Designing a nanobody against a Porphyromonas pyrophosphokinase

This site on Porphyromonas 2-amino-4-hydroxy-6-hydroxymethyldihydropteridine pyrophosphokinase posed a mixed chemical problem. Aromatic rings and prolines, which favor close nonpolar packing, lay among acidic and basic side chains that are costly to bury without a partner. All structures and binding effects described here were computed, not measured.

The target sequence was: MNTHHHIVISIGSNYAAETNIPAAMRLLRDSYPTIRFSKPIENAPIDFPYPSGLFTNLTAHFYSSENREEVGRKLKGIELQLGRTYTKPFDGRVAIDLDLIVWNNTILKNVDYSRPYIQSGLQELRINIQTQLNMTKESRSETFFHNKPNNWNCAQAVQKGFQDLTGMTDEAIEEEYRSKGGGRAEGGLCGALYSANRILESKGLQPVSQEFQAHAGGITCRELKGELKFPCNNCVRLAEELVEQRLSESQTID

The starting nanobody was: QVQLVESGGGLVQAGGSLRLSCAASGYSISSYDMGWFRQAPGKEREGVAAMSKDDGSTLYADSVKGRFTISRDKGKNTVYLQMDSLKPEDTATYYCAAALEWKPSSSDNHWGQGTQVTVSS

Modelled complex:
């Protein structure tokens, strides 16, 4: 089963942060290519019993098909790798601290979630936890993305995933949406998002560009692929989930 | 079901002594780093003393070093804070805390309800 989870973590250091934060970020990028980071900020330690200078803290989010225990073990592994060279028992040095804060729509650690540096990071990254996305189920649209024989792009994959709803033929998808991938949609918009908005428009529903930006950090291919390194298959999954969410909301209105 | 209950607070004259106790239930104190924190009115909570689960090593805030001693009794599952040579600035609510690991971003710590210590001049 290809289930994707949306994960928010905190990252902190009070020891050699100029070295340890960048090292943690590299290891996190290697493990989680979709990860995006807020800007680091400094703050006084909170509920920390050791003598300590300022902490450097930041927030990050990413997507993974791993379960919570697997993600936790990998984060712990990164901590141990970076901290093992500096191990001094009970001295308060924190080379790196990686902690799970939010898992999909669930806040795991309410006190930590409420801390100002976490909230500032969430706002910077445009993360809206109140958007209750279900990334745990298999994505129909993603199964068409770059799959044989059609090799459909992200815009076409989303249209194909909702074909039963829209009634659009494969021929129409090929003709009308081939040119909407790779940043060629109006304004450079992500092709998956473009198709999501067109599907919703055909049903008289509001677009999801704002929600997409809140989760992905951008709405154009330049932003997503070029700057953020946000994978296109995750764009397809996110677009599909947002359409399904909006459709579900409209059914309860009637 | 981890619970921590502090006791032993009260009113004491400057130069006096008190011993705080922190009775733990639902777990063994040997499995956690144990710490004492305090919060004076209008101030942020600060660390006072802590003890490592691994080897019993201790640390203290500079303001209490030499005057306060953290200890534990594994048989009673209880952590103590012996406070000697008390000063008016030691007046605060004192909290016991337990952590598997002290982290700046973790809310996994267990806290007691606190006990009041008041040191009169």
């Amino acid at each position: 089963m290809n289930t994707h989870h949306h994960i928010v973590i905190s990252i902190g250091s009070n020891y050699a942060a100029e070295t340890n934060i960048p090292a943690a970020m590299r290891l996190l990028r290697d493990s989680y290519p979709t990860i995006r980071f807020s800007k680091p900020i400094e703050n006084a330690p909170i509920d920390f019993p050791y003598p300590s200078g300022l902490f450097t803290n930041l927030t990050a989010h990413f997507y993974s098909s791993e379960n919570r225990e697997e993600v936790g073990r990998k984060l712990k592994g990164i901590e141990l790798q970076l901290g093992r060279t500096y191990t001094k028992p009970f001295d308060g040095r924190v080379a790196i601290d990686l902690d799970l804060i939010v898992w999909n729509n669930t806040i795991l650690k309410n006190v930590d979630y409420s801390r100002p540096y976490i909230q500032s990071g969430l706002q910077e990254l445009r993360i809206n936890i109140q958007t209750q996305l279900n990334m745990t189920k298999e994505s129909r649209s993603e199964t068409f993305f770059h799959n044989k024989p059609n090799n459909w792009n992200c815009a076409q994959a989303v249209q194909k995933g909702f074909q039963d709803l829209t009634g659009m033929t494969d021929e129409a998808i090929e003709e009308e949406y081939r040119s909407k991938g790779g940043g060629r949609a109006e304004g450079g918009l992500c092709g998956a998002l473009y198709s999501a908005n067109r599907i919703l428009e055909s049903k008289g529903l509001q677009p999801v560009s704002q929600e997409f930006q809140a989760h992905a950090g951008g709405i154009t291919c330049r932003e997503l692929k070029g700057e953020l390194k946000f994978p296109c298959n995750n764009c397809v999954r996110l677009a599909e989930e947002l359409v399904e969410q909006r459709l579900s909301e409209s059914q309860t209105i009637d | 079901q981890v619970q921590l209950v502090e006791s032993g607070g009260g009113l004491v004259q400057a130069g006096g002594s008190l011993r705080l106790s922190c009775a733990a239930s639902g777990y063994s104190i040997s499995s956690y780093d144990m710490g004492w924190f305090r919060q004076a009115p209008g101030k942020e909570r600060e660390g006072v003393a802590a003890m490592s689960k691994d080897d019993g090593s201790t640390l203290y805030a500079d303001s209490v070093k030499g005057r306060f001693t953290i200890s534990r009794d594994k048989g009673k599952n209880t952590v103590y804070l012996q406070m000697d040579s008390l000063k008016p600035e030691d007046t605060a609510t004192y909290y016991c805390a337990a952590a598997l690991e002290w982290k700046p971003s973790s809310s996994d710590n267990h806290w007691g309800q606190g006990t009041q210590v008041t040191v009169s001049s």

Numbering runs sequentially along each chain rather than following an antibody scheme, and edits always refer to the binder. At the start, the nanobody's framework, CDR2 and CDR3 gathered around the target's D47–Y50 loop, while CDR3 also reached the target's F55, D97, D112 and R115. This design was the first incumbent, the running best against which each variant was compared.

With S57→N in CDR2 and S107→V in CDR3, the design ranked lower. S57 had only grazed the target's F90, while S107 had hydrogen-bonded through its backbone to the target's D112. Branched valine may have suited that polar spot poorly, but the variant could not be placed confidently and neither edit was isolated.

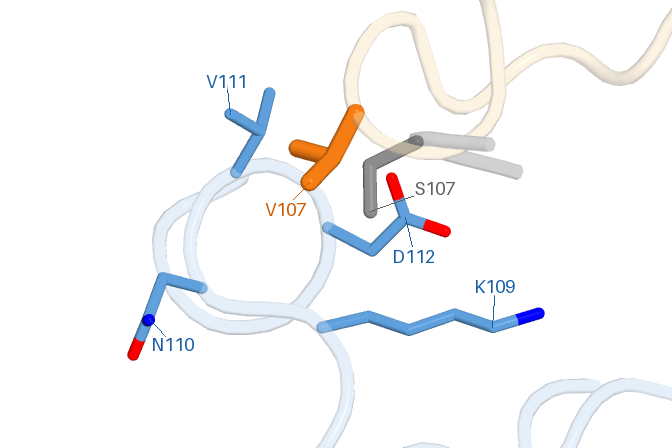
S107→V laid onto the earlier pose near target K109, V111 and D112, with the old side chain gray, the new one orange and target residues blue. The close-ups each come from a single predicted structure, whose polar contacts are dashed; some don't hold up in repeat predictions, and the text doesn't count them.

The CDR3 pair P104→K and S105→D was predicted to be deleterious. Proline had packed against the target's F55 and D97, and serine had hydrogen-bonded to its S10 and D97. No reliable pose emerged, though an aspartate beside the target's D97 and D99 would plausibly be repelled.

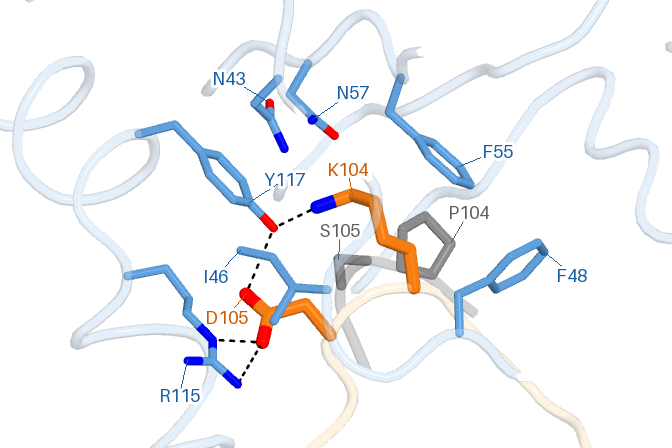
P104→K and S105→D with target F48, F55, N57 and R115.

E101→F, alone in CDR3, lowered predicted affinity. The glutamate had formed a salt bridge with the target's K76, despite lying near its E79. Losing that bridge may have mattered in this setting, although the ring's position remained uncertain.

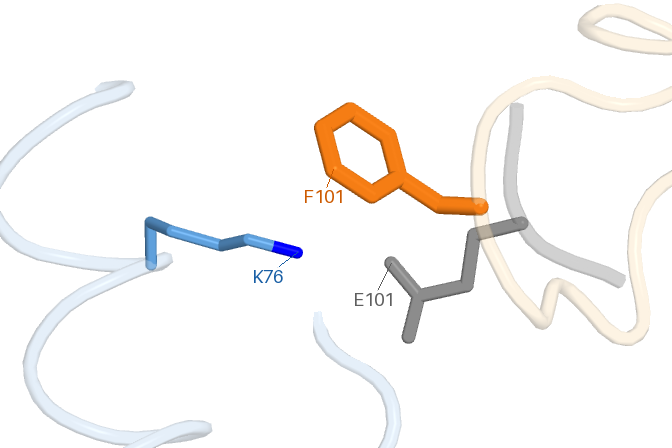
E101→F laid onto the earlier pose beside target K76.

When CDR3 took W102→G and N109→G, the modelled interface deteriorated sharply, leaving no trustworthy pose. Tryptophan had rested on the target's F48, P49 and Y50, whereas N109 had hardly reached its D47. Lost aromatic packing was the likelier cause, though two glycines could also have loosened the loop.

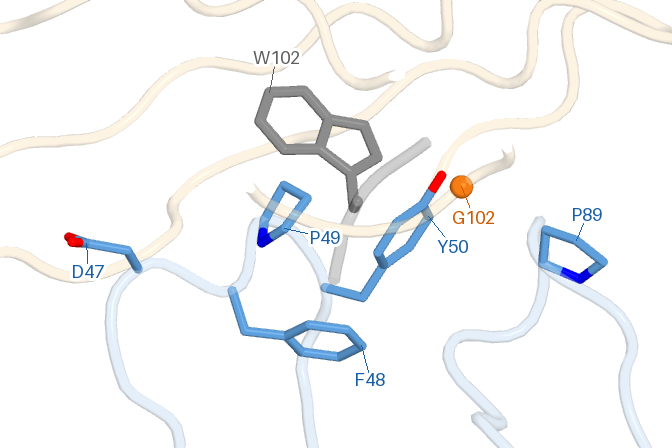
W102→G with target F48, P49 and Y50.

Combining S52→D in CDR2 with D108→N in CDR3 made the modelled interaction much weaker. S52 had lain against the target's F90, and D108 had paired with its K109. The placement was unresolved, but adding a charge beside a ring and removing a salt bridge could each have been costly.

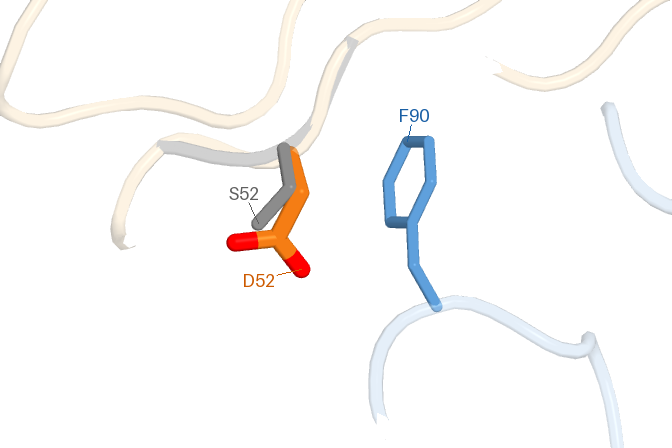
S52→D laid onto the earlier pose beside target F90.

W102→F in CDR3 raised predicted affinity, and this variant became the incumbent. Phenylalanine kept tryptophan's contacts with the target's F48 and Y50, left P49, reached F90 and G92, and made a backbone hydrogen bond to R84. The pose shifted, bringing the binder's D33 and A50 onto the target's Y50, while the binder's F37 lost the target's D47. The smaller ring apparently preserved aromatic packing while letting the nanobody settle differently.

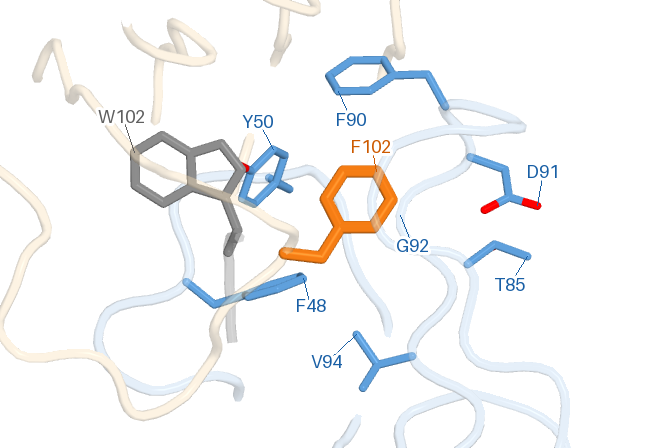
W102→F with target F48, Y50, F90 and G92.

A variant carrying S105→R and S106→A in CDR3 ranked below the new incumbent. Both serines now only brushed the target near D112 and R115. Alanine stayed peripheral, while arginine gained a salt bridge to the target's D97, hydrogen bonds to its S10 and N57, and packing on its D112 and Y117. These added contacts did not explain the decline, although the cost of stripping water from arginine might have contributed.

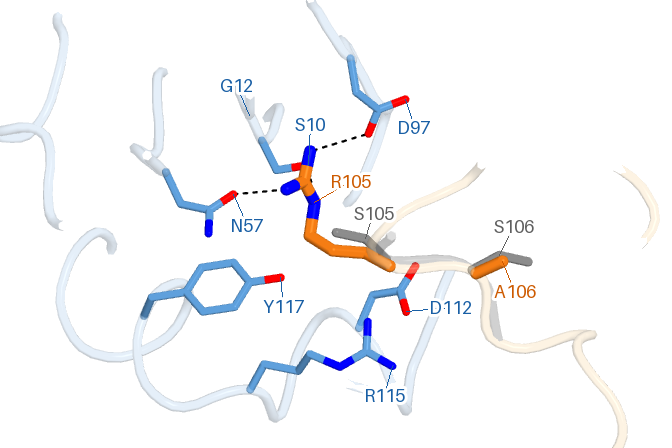
S105→R and S106→A with target S10, N57, D97, D112 and Y117.

P104→Y in CDR3 was predicted to be strongly deleterious. Proline had nestled against the target's F48, F55 and D97, with a backbone hydrogen bond to R115. Tyrosine gave no dependable pose, suggesting that this spot needed proline's compactness, its restraint on the backbone, or both.

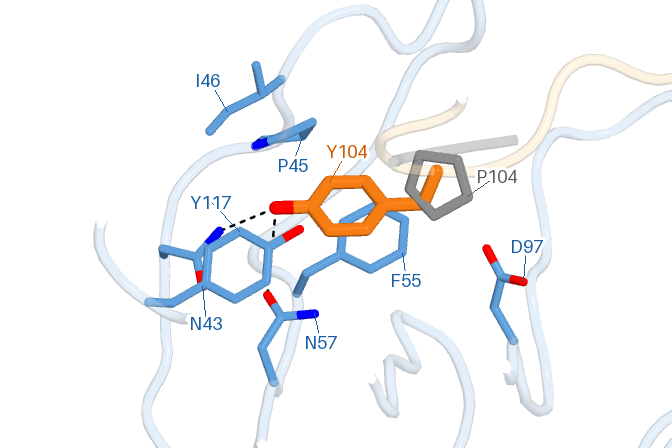
P104→Y with target I46, F55, D97 and Y117.

Predicted affinity was much lower with S57→F in CDR2 and K103→Y in CDR3. S57 had packed on the target's F90, and K103 had sat near the like-charged target K109. Relieving that repulsion might have helped, but either ring could have crowded the interface, and without a credible pose the cause stayed open.

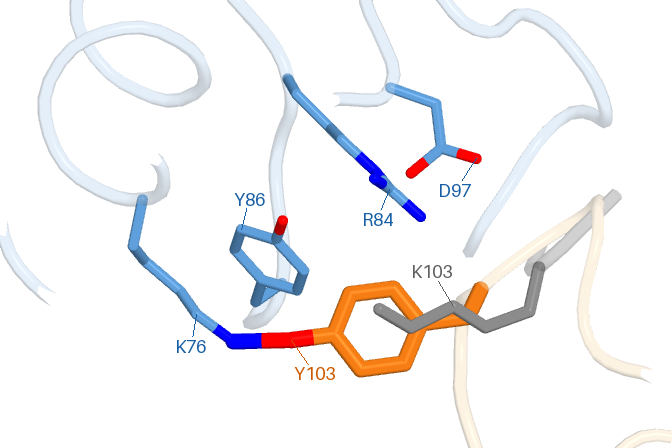
K103→Y with target K76, R84, Y86 and D97.

The modelled interaction got weaker with L59→I in CDR2 and P104→V in CDR3. Isoleucine kept leucine's contacts with the target's P51, F90 and D91 and added Y50. Valine retained the target's F55 and D97 and reached V94, but lost F48 and the backbone bond to R115. The binder's W111 also left the target's P49. The losses pointed toward the proline replacement, without isolating it.

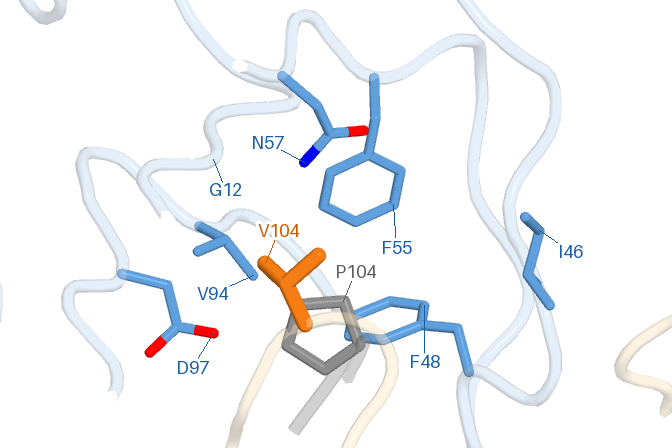
P104→V with target F48, F55, V94 and D97.

A50→F in CDR2 ranked far lower. Alanine had fitted against the target's Y50 and F90, and phenylalanine could not be modelled there with confidence. A broad, rigid ring may have been hard to accommodate between those aromatics.

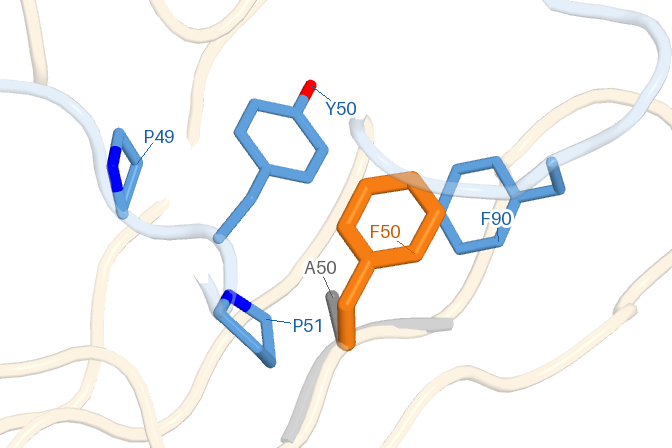
A50→F laid onto the earlier pose near target P49, Y50 and F90.

After G35→H in CDR1 and S106→D in CDR3, the modelled interface deteriorated greatly. G35 had skimmed the target's P49, and S106 its D47, D112 and R115. Histidine may have lacked room, or aspartate may have met repulsion from the nearby acids, but the uncertain pose could not distinguish these possibilities.

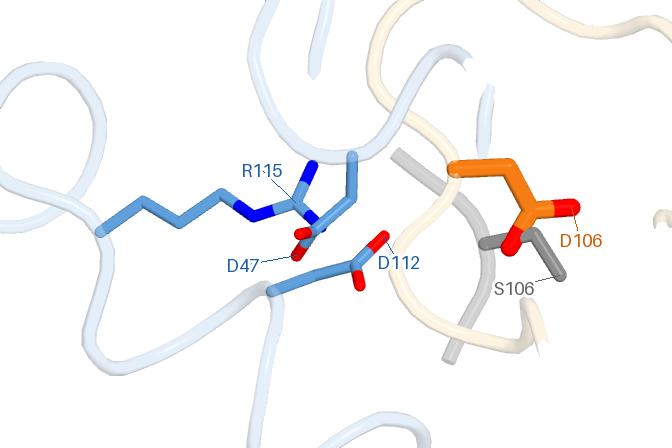
S106→D laid onto the earlier pose near target D47, D112 and R115.

Pairing A50→G in CDR2 with L100→R in CDR3 made predicted affinity far lower. Glycine removed the methyl group that had touched the target's Y50 and F90, while arginine put a charge where leucine had lightly met the same tyrosine. Either could have hurt, and no convincing pose was found.

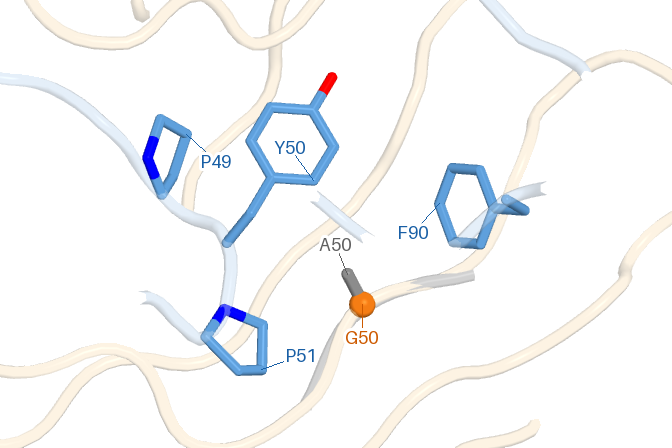
A50→G laid onto the earlier pose near target Y50, P51 and F90.

L59→I in CDR2 with N109→Y in CDR3 was predicted to be beneficial, and both edits were carried forward. In a shifted pose, isoleucine packed on the target's P49, Y50 and F90, where leucine had met P51, F90 and D91. Tyrosine kept asparagine's hydrogen bond to the backbone of the target's D47 and packed on D47 instead of P49. The binder's F37 regained that aspartate, and its A50 and F102 met the target's P49, although D33 and A50 lost the target's Y50. A better fit around this loop may have explained the gain, but neither edit could claim it alone.

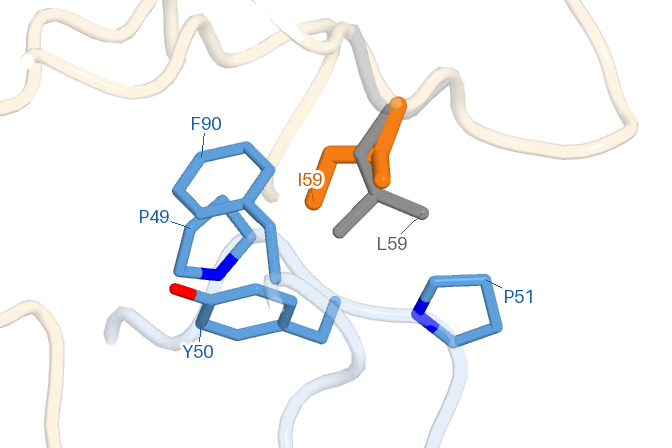
L59→I with target P49, Y50, P51 and F90, the old binder laid onto the new pose.

With A50→R in CDR2 and E101→F in CDR3, the modelled interface improved, giving a new incumbent. Alanine had touched the target's P49 and F90, whereas arginine lay against P49 and Y50, perhaps using its flexible hydrocarbon stem. Position 101 traded a salt bridge with the target's R84 for packing on Y86 and F90. The pose moved again: the binder's S52 and I59 left the target's F90, framework E44 met the target's I46 and P116, and framework R45 formed a backbone hydrogen bond with its D47. Since E101→F alone had ranked lower earlier, its value probably depended on the surrounding edits and pose.

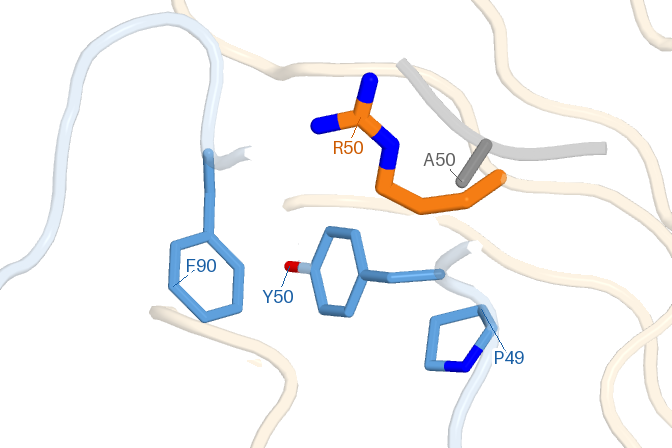
A50→R with target P49, Y50 and F90.

That variant was the best overall, combining A50→R, L59→I, E101→F, W102→F and N109→Y. It ranked far above the start and had a confidently predicted interface.

Its sequence was: QVQLVESGGGLVQAGGSLRLSCAASGYSISSYDMGWFRQAPGKEREGVARMSKDDGSTIYADSVKGRFTISRDKGKNTVYLQMDSLKPEDTATYYCAAALFFKPSSSDYHWGQGTQVTVSS

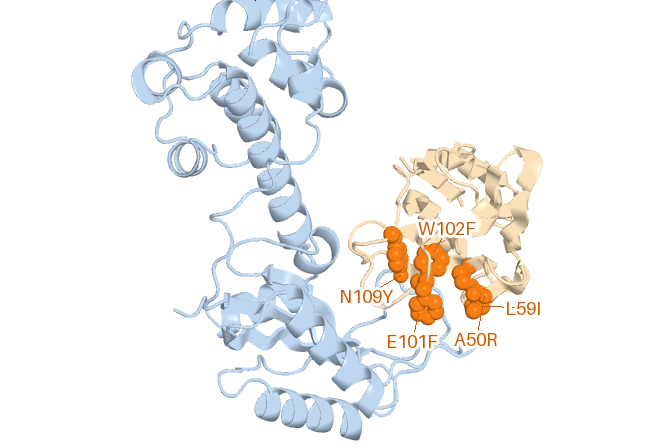
The final complex, with the target pale blue, the binder pale orange and side chains that differ from the start as orange spheres.

The predictions favored a binder that wrapped the target's D47–P51 loop. Binder F37, R50, I59 and F102 supplied nonpolar surface along the target's P49–P51 stretch, with phenylalanine preferred to tryptophan at 102. Around the target's D47, binder R45 provided a salt bridge, Y109 a hydrogen bond and W111 packing. Compact P104 suited the target's F48, F55 and V94, and the small polar serines at binder positions 105–107 hydrogen-bonded around the target's D112. An aromatic at binder position 101 covered the target's Y86 and F90, but was favored only alongside R50 and the earlier gains.

The clearest things to avoid were replacing binder P104 and putting phenylalanine at binder position 50. Glycine at binder position 50 or 102 and aspartate at 52, 105 or 106 also appeared disfavored, though that evidence came only from paired edits.